Nanobody variants against a HicB family antitoxin

The target was a bacterial HicB family antitoxin from a type II toxin-antitoxin system.

Target sequence: MYKYSMVMSWSEEDQAYIVSVPDLPGCMADGETPTETVENAEIIIQEWIETALEDGEEIPEPHLFSMPV

Starting nanobody, numbered sequentially along the chain: QVQLVESGGGLVQPGGSLRLSCAASGFTFGEFDPLQMGWFRQAPGQGLEAVAAIRIDLKRTYYADSVKGRFTISRDNSKNTLYLQMNSLRAEDTAVYYCAARPYFGDPWSTRMRYWGQGTLVTVSS

Co-folded model of the target and the binder:
Amino acid sequence: MYKYSMVMSWSEEDQAYIVSVPDLPGCMADGETPTETVENAEIIIQEWIETALEDGEEIPEPHLFSMPV
Amino acid sequence: QVQLVESGGGLVQPGGSLRLSCAASGFTFGEFDPLQMGWFRQAPGQGLEAVAAIRIDLKRTYYADSVKGRFTISRDNSKNTLYLQMNSLRAEDTAVYYCAARPYFGDPWSTRMRYWGQGTLVTVSS
Repeated sequence: MYKYSMVMSWSEEDQAYIVSVPDLPGCMADGETPTETVENAEIIIQEWIETALEDGEEIPEPHLFSMPV
Repeated sequence: QVQLVESGGGLVQPGGSLRLSCAASGFTFGEFDPLQMGWFRQAPGQGLEAVAAIRIDLKRTYYADSVKGRFTISRDNSKNTLYLQMNSLRAEDTAVYYCAARPYFGDPWSTRMRYWGQGTLVTVSS
């Protein structure tokens, strides 16, 4: 289980939810519902990491969200 | 402005081969944007069917069961072109073939694509 943050938004142009993973450049997934989109994003995160390892690249560490004081 | 232009369709005998090309402009295959592309087809009187897909930056390819082992999706980044190599063609492969693209990853079989080409006709007949 990876601990990467996800950002979800609705795209009017694509009529779909889009999830992006800020710590993994280009790791973006879509779906028809929020639940589906998160499930797709988990698959894409796994593929992103596998591709990076196959290419001999370092895997970025997750940035953790901090609550304001 | 994004454009996708297919070429390479035509008449071929059963068992023959064709190579379809999809020249893209208005975006670059590559390292900066997520990109998923695919080939779709529509036979006369039938719905649109996904044939093959590729998640460009993730180097992952997907094939419909009906074409596995016969078709190969590939790309040439220097020419900004997607290809579909079709071997061992059968009469049931007769269709208009479309190239399509979207700037996100998703279900390889979904027809929810942002950009579509105009199509190229492939006829497999004796």

All structures and binding changes described here were computed, not measured.

1. The first variant had leucine in place of both Arg60 (CDR2) and Arg112 (CDR3). Arg60 had formed salt bridges with target Glu50 and Glu54, and Arg112 with target Asp30 and Glu32. The predicted call was far worse binding. No reliable pose emerged, probably because leucine could not pair with either acidic patch.

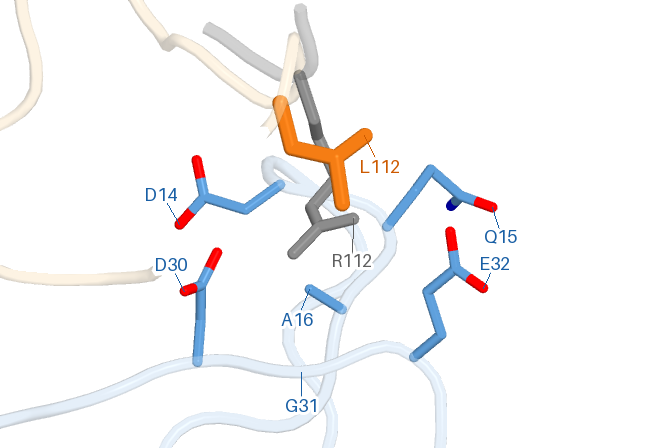
Leucine in place of Arg112 near target Asp30 and Glu32, with the old side chain gray, the new one orange and target residues blue. These views use one predicted model apiece and draw its polar contacts as dashes; some don't hold up in repeat predictions, and the text doesn't count them.

2. Methionine, glycine and alanine stood in place of Arg55, Arg60 and Gly106. The arginines had paired with Glu47, Glu50 and Glu54 on a target helix, while Gly106 grazed target Asp30. Engagement was expected to fade sharply. The complex could not be modelled confidently; lost charge pairing was a plausible cause, though no mutation was isolated.

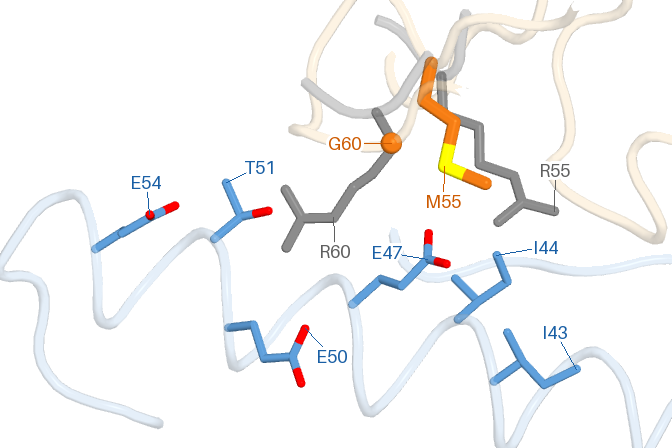
Methionine and glycine in place of Arg55 and Arg60, near target Glu47, Glu50 and Glu54.

3. This variant had asparagine in place of Arg60, histidine in place of Tyr62 and lysine in place of Arg112. Alongside the arginines' salt bridges, Tyr62 had hydrogen-bonded to target Glu47. According to the prediction, it bound far worse than the parent sequence. Its placement was uncertain, suggesting that polar substitutes could not jointly reproduce the original reach and charge.

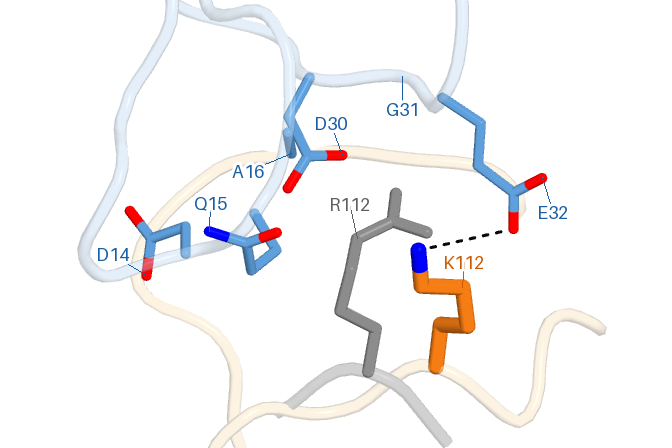
Lysine in place of Arg112, near target Ala16, Asp30 and Glu32.

4. Arginine was put in place of Lys59, a CDR2 residue salt-bridged to target Asp55. The computed verdict was better binding, and this variant became the parent sequence. Arg59 paired with both Glu54 and Asp55 of the target, presumably through its broader charged group. This apparently outweighed losing Pro34's packing against target Gly26 and Tyr104's hydrogen bond to target Asp14.

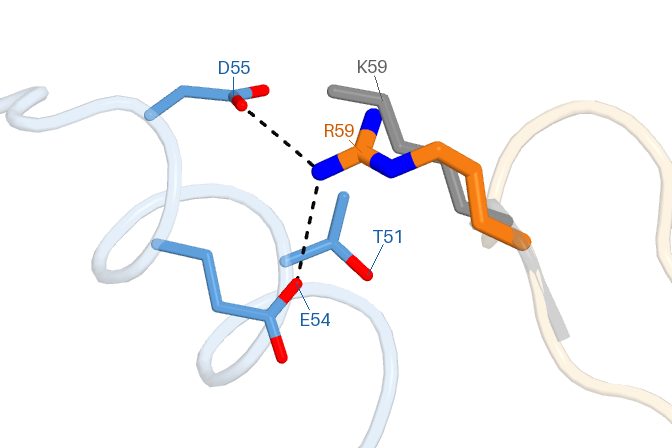
Arginine in place of Lys59, near target Glu54 and Asp55.

5. Glutamine stood in place of Pro34 (CDR1) and isoleucine in place of Tyr104 (CDR3). Both old residues had touched target Met28, and the tyrosine also Ile18 and Asp30. Engagement was predicted to intensify, and both mutations were carried forward. Gln34 hydrogen-bonded to the backbone of target Gly26, and Ile104 added contact with target Ala29. Either gain might have offset two costs: binder Phe105 lost its backbone bond to target Met28, and binder Asp107 approached the like-charged target Glu36.

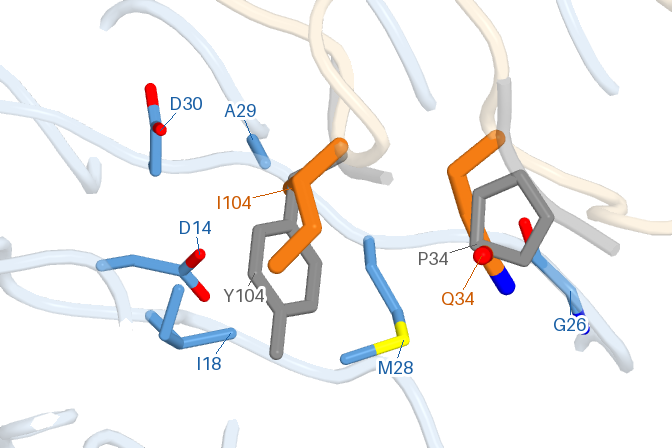
Glutamine and isoleucine in place of Pro34 and Tyr104, near target Gly26, Met28 and Ala29.

6. Isoleucine, leucine and glutamate were put in place of Leu58, Pro103 and Arg112. Leu58 had rested against target Glu47 and Trp48, Pro103 had no lasting contact, and Arg112 had paired with target Glu32. The variant was predicted to bind far worse than the parent sequence. No dependable pose was found; repulsion between the new glutamate and the acidic target was one possible reason.

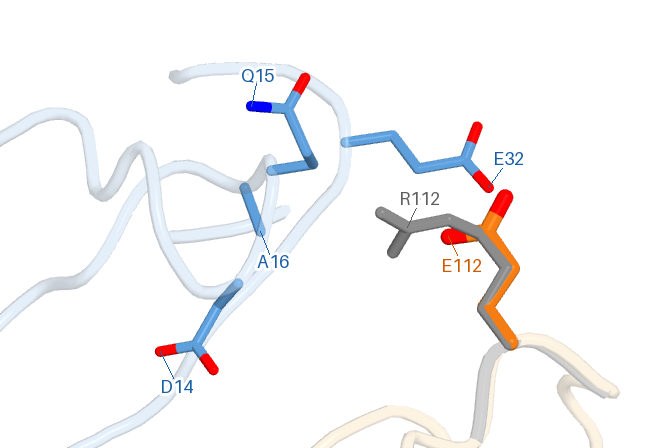
Glutamate in place of Arg112, overlaid on the parent pose near target Asp14 and Glu32.

7. Tyrosine returned in place of Ile104, with leucine in place of Phe105. Ile104 had lain against target Ile18 and Met28 through Asp30; Phe105 had touched target Ile44 and bonded backbone to backbone with Asp30. The modelled call was far worse binding. Tyr104 regained its hydrogen bond to target Asp14, but Leu105 lacked the backbone bond and Gln34 lost its bond to target Gly26, suggesting a looser hold along the target's backbone.

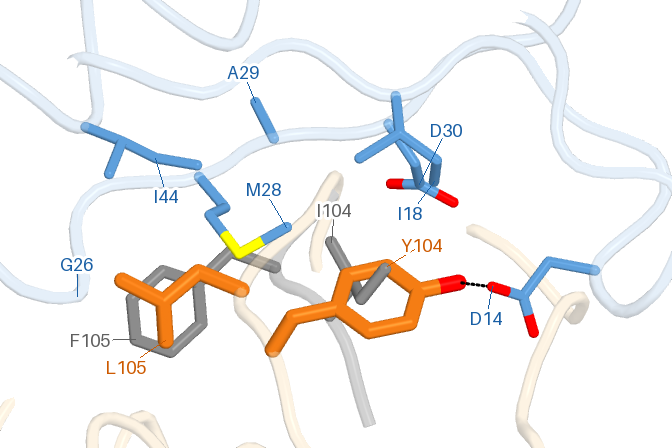
Tyrosine and leucine in place of Ile104 and Phe105, near target Asp14, Asp30 and Ile44.

8. Phenylalanine stood in place of Trp109, a CDR3 residue without persistent target contact. Engagement was expected to remain about steady, and the parent sequence was kept. Phe109 also made no lasting contact, which probably explained why ring size mattered little.

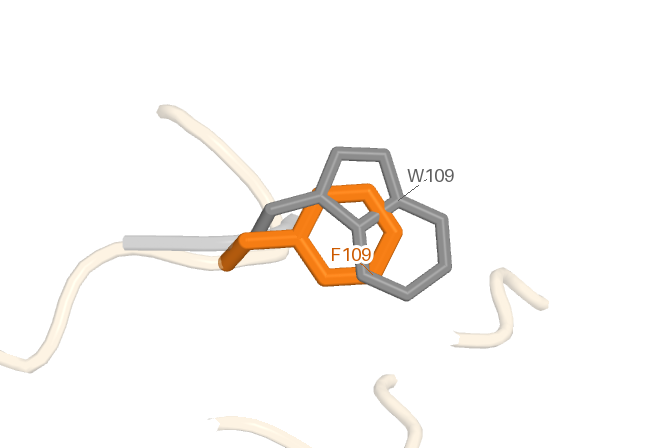
Phenylalanine in place of Trp109, with no target residue close enough to show.

9. Tryptophan was put in place of Arg55, which had leaned on target Ile44 and paired with Glu47. Predicted binding was far worse than that of the parent sequence. This mutation alone left the pose unresolved, perhaps because the rigid, neutral ring removed a salt bridge and fitted poorly against the helix.

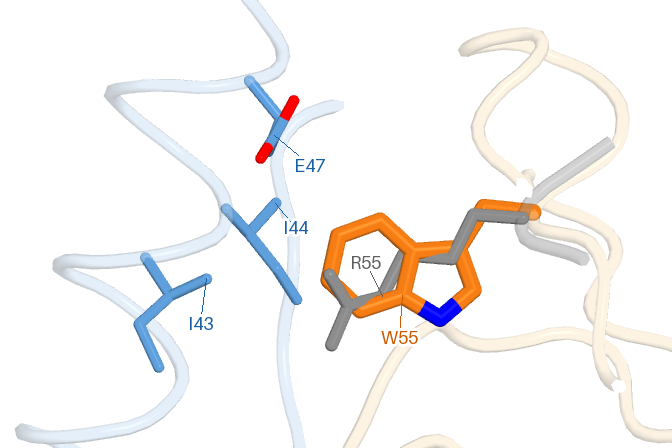
Tryptophan in place of Arg55, near target Ile43, Ile44 and Glu47.

10. Tyrosine stood in place of both Ile104 and Phe105, which had contacted the target's strands and Ile44. The computed call was far worse binding. Tyr104 exchanged target Ala29 for Asp14, while Tyr105 kept both the backbone bond and the packing. These small contact changes did not explain so large a drop.

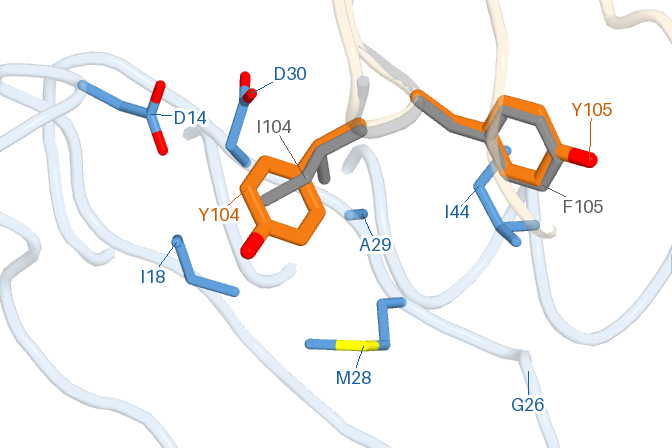
Tyrosines in place of Ile104 and Phe105, near target Met28, Asp30 and Ile44.

11. Leucine was put in place of Arg102, a CDR3 residue salt-bridged to target Asp30. Engagement was predicted to weaken greatly. The nanobody could not be placed reliably, suggesting that this charge pair helped anchor CDR3 to the strand.

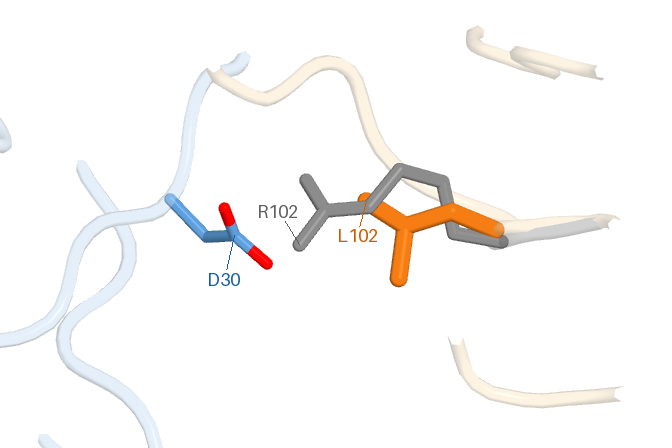
Leucine in place of Arg102, overlaid on the parent pose near target Asp30.

12. Leucine, proline and tryptophan stood in place of Phe32, Gln34 and Arg114. Phe32 had no stable contact, Gln34 had touched target Gly26 and Met28, and Arg114 had paired with target Glu13 and Asp14. According to the prediction, this variant bound better than the parent sequence, which it replaced. Trp114 lay against both acidic loop residues and hydrogen-bonded to Asp14, while Pro34 touched only Met28 and Leu32 made no steady contact. Binder Arg112 gained bonds to target Asp14, and binder Leu58 reached target Ile44. A closer fit around the loop may have helped, but no single mutation could be credited.

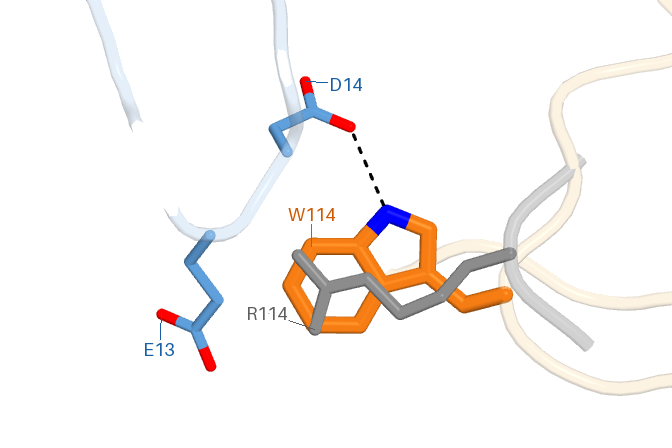
Tryptophan in place of Arg114, near target Glu13 and Asp14.

13. Glycine was put in place of Leu58 and arginine in place of Trp114. Leu58 had nestled against target Ile44 and Trp48, and Trp114 against target Glu13 and Asp14. The predicted verdict was far worse binding. No trustworthy pose resulted. Because earlier parent sequences had accommodated Arg114, losing leucine's hydrophobic packing seemed the likelier cause.

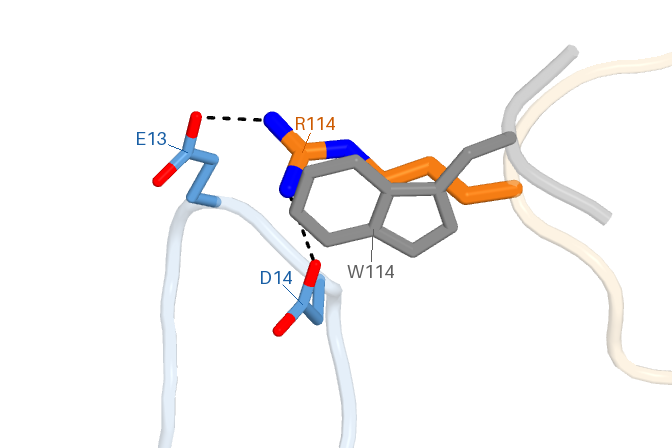
Arginine in place of Trp114, near target Glu13 and Asp14.

14. Proline, isoleucine and glycine stood in place of Arg60, Tyr62 and Ile104. The first two had bonded to the target helix's glutamates, and Ile104 had covered target Met28 through Asp30. Engagement was expected to fall steeply. The binding mode was uncertain, plausibly because helix and strand contacts were removed together; proline might also have distorted CDR2.

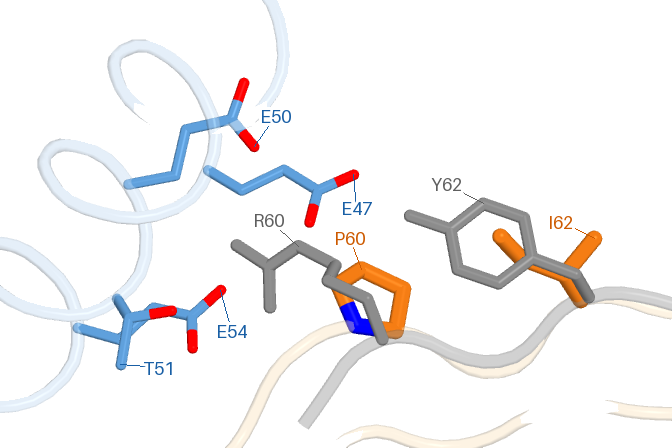
Proline and isoleucine in place of Arg60 and Tyr62, overlaid on the parent pose near target Glu47, Glu50 and Glu54.

15. Arginine was put in place of the strand-contacting Ile104, and asparagine in place of Asp107, which had sat near target Glu36. The variant was modelled as binding far worse than the parent sequence. Arg104 paired with target Asp14 and Asp30, but binder Arg112 lost those same salt bridges and Trp114 lost contact with target Glu13. The arginines may have competed for partners, outweighing any relief of repulsion by neutral Asn107.

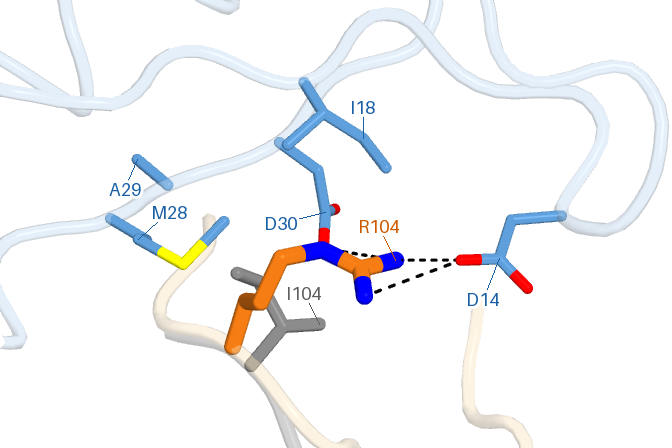
Arginine in place of Ile104, near target Asp14, Met28 and Asp30.

16. Phenylalanine stood in place of Arg59 and tyrosine in place of Phe105. Arg59 had paired with target Glu54 and Asp55, and Phe105 had contacted target Asp30 and Ile44. The computed call was far worse binding. No convincing pose emerged; the lost charge, the added hydroxyl or both could have been responsible.

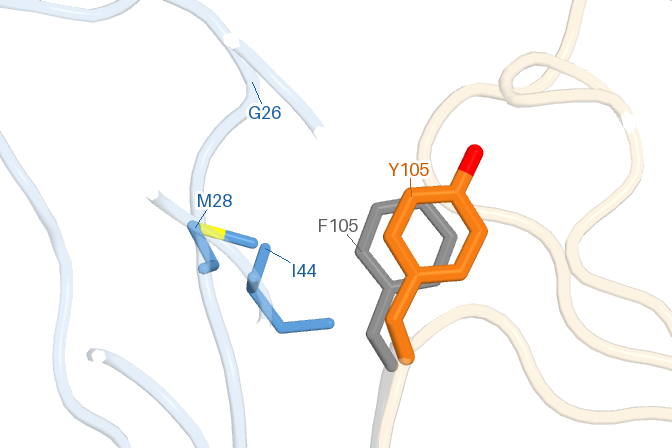
Tyrosine in place of Phe105, overlaid on the parent pose near target Gly26, Met28 and Ile44.

Variant 12 was the best overall and was predicted to bind far better than the starting nanobody, from which it differed by carrying Leu32, Arg59, Ile104 and Trp114.

Final sequence: QVQLVESGGGLVQPGGSLRLSCAASGFTFGELDPLQMGWFRQAPGQGLEAVAAIRIDLRRTYYADSVKGRFTISRDNSKNTLYLQMNSLRAEDTAVYYCAARPIFGDPWSTRMWYWGQGTLVTVSS

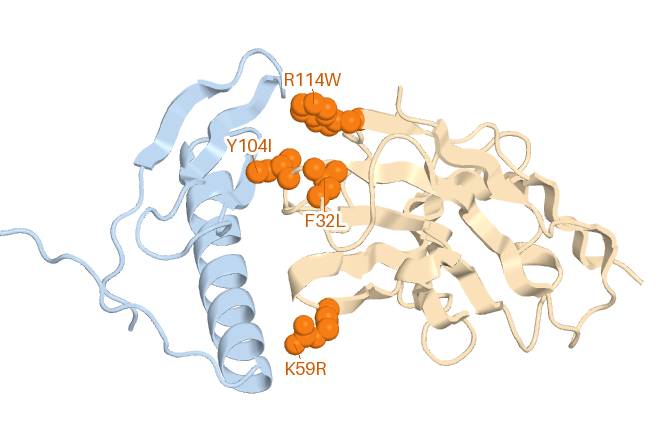
The final complex, with the target pale blue, the nanobody pale orange and side chains that differ from the start as orange spheres.

The predictions favored a binder that met this acidic target with well-placed arginines and hydrophobic packing. In CDR2, Arg55, Arg59 and Arg60 paired with the target helix's acidic residues, Tyr62 supplied a hydrogen bond, and Leu58 covered target Ile44 and Trp48. In CDR3, the favored combination had Arg102 and Arg112 at target Asp30, aliphatic Ile104 on the strand, nonpolar Phe105 against target Ile44, and aromatic Trp114 on the acidic loop. Single mutations supported the arginines at binder positions 55, 59 and 102; the other preferences were inferred from combined changes. The predictions argued against replacing the five arginines, stripping the side chain from position 58, adding a competing arginine at 104, or putting leucine or tyrosine at 105.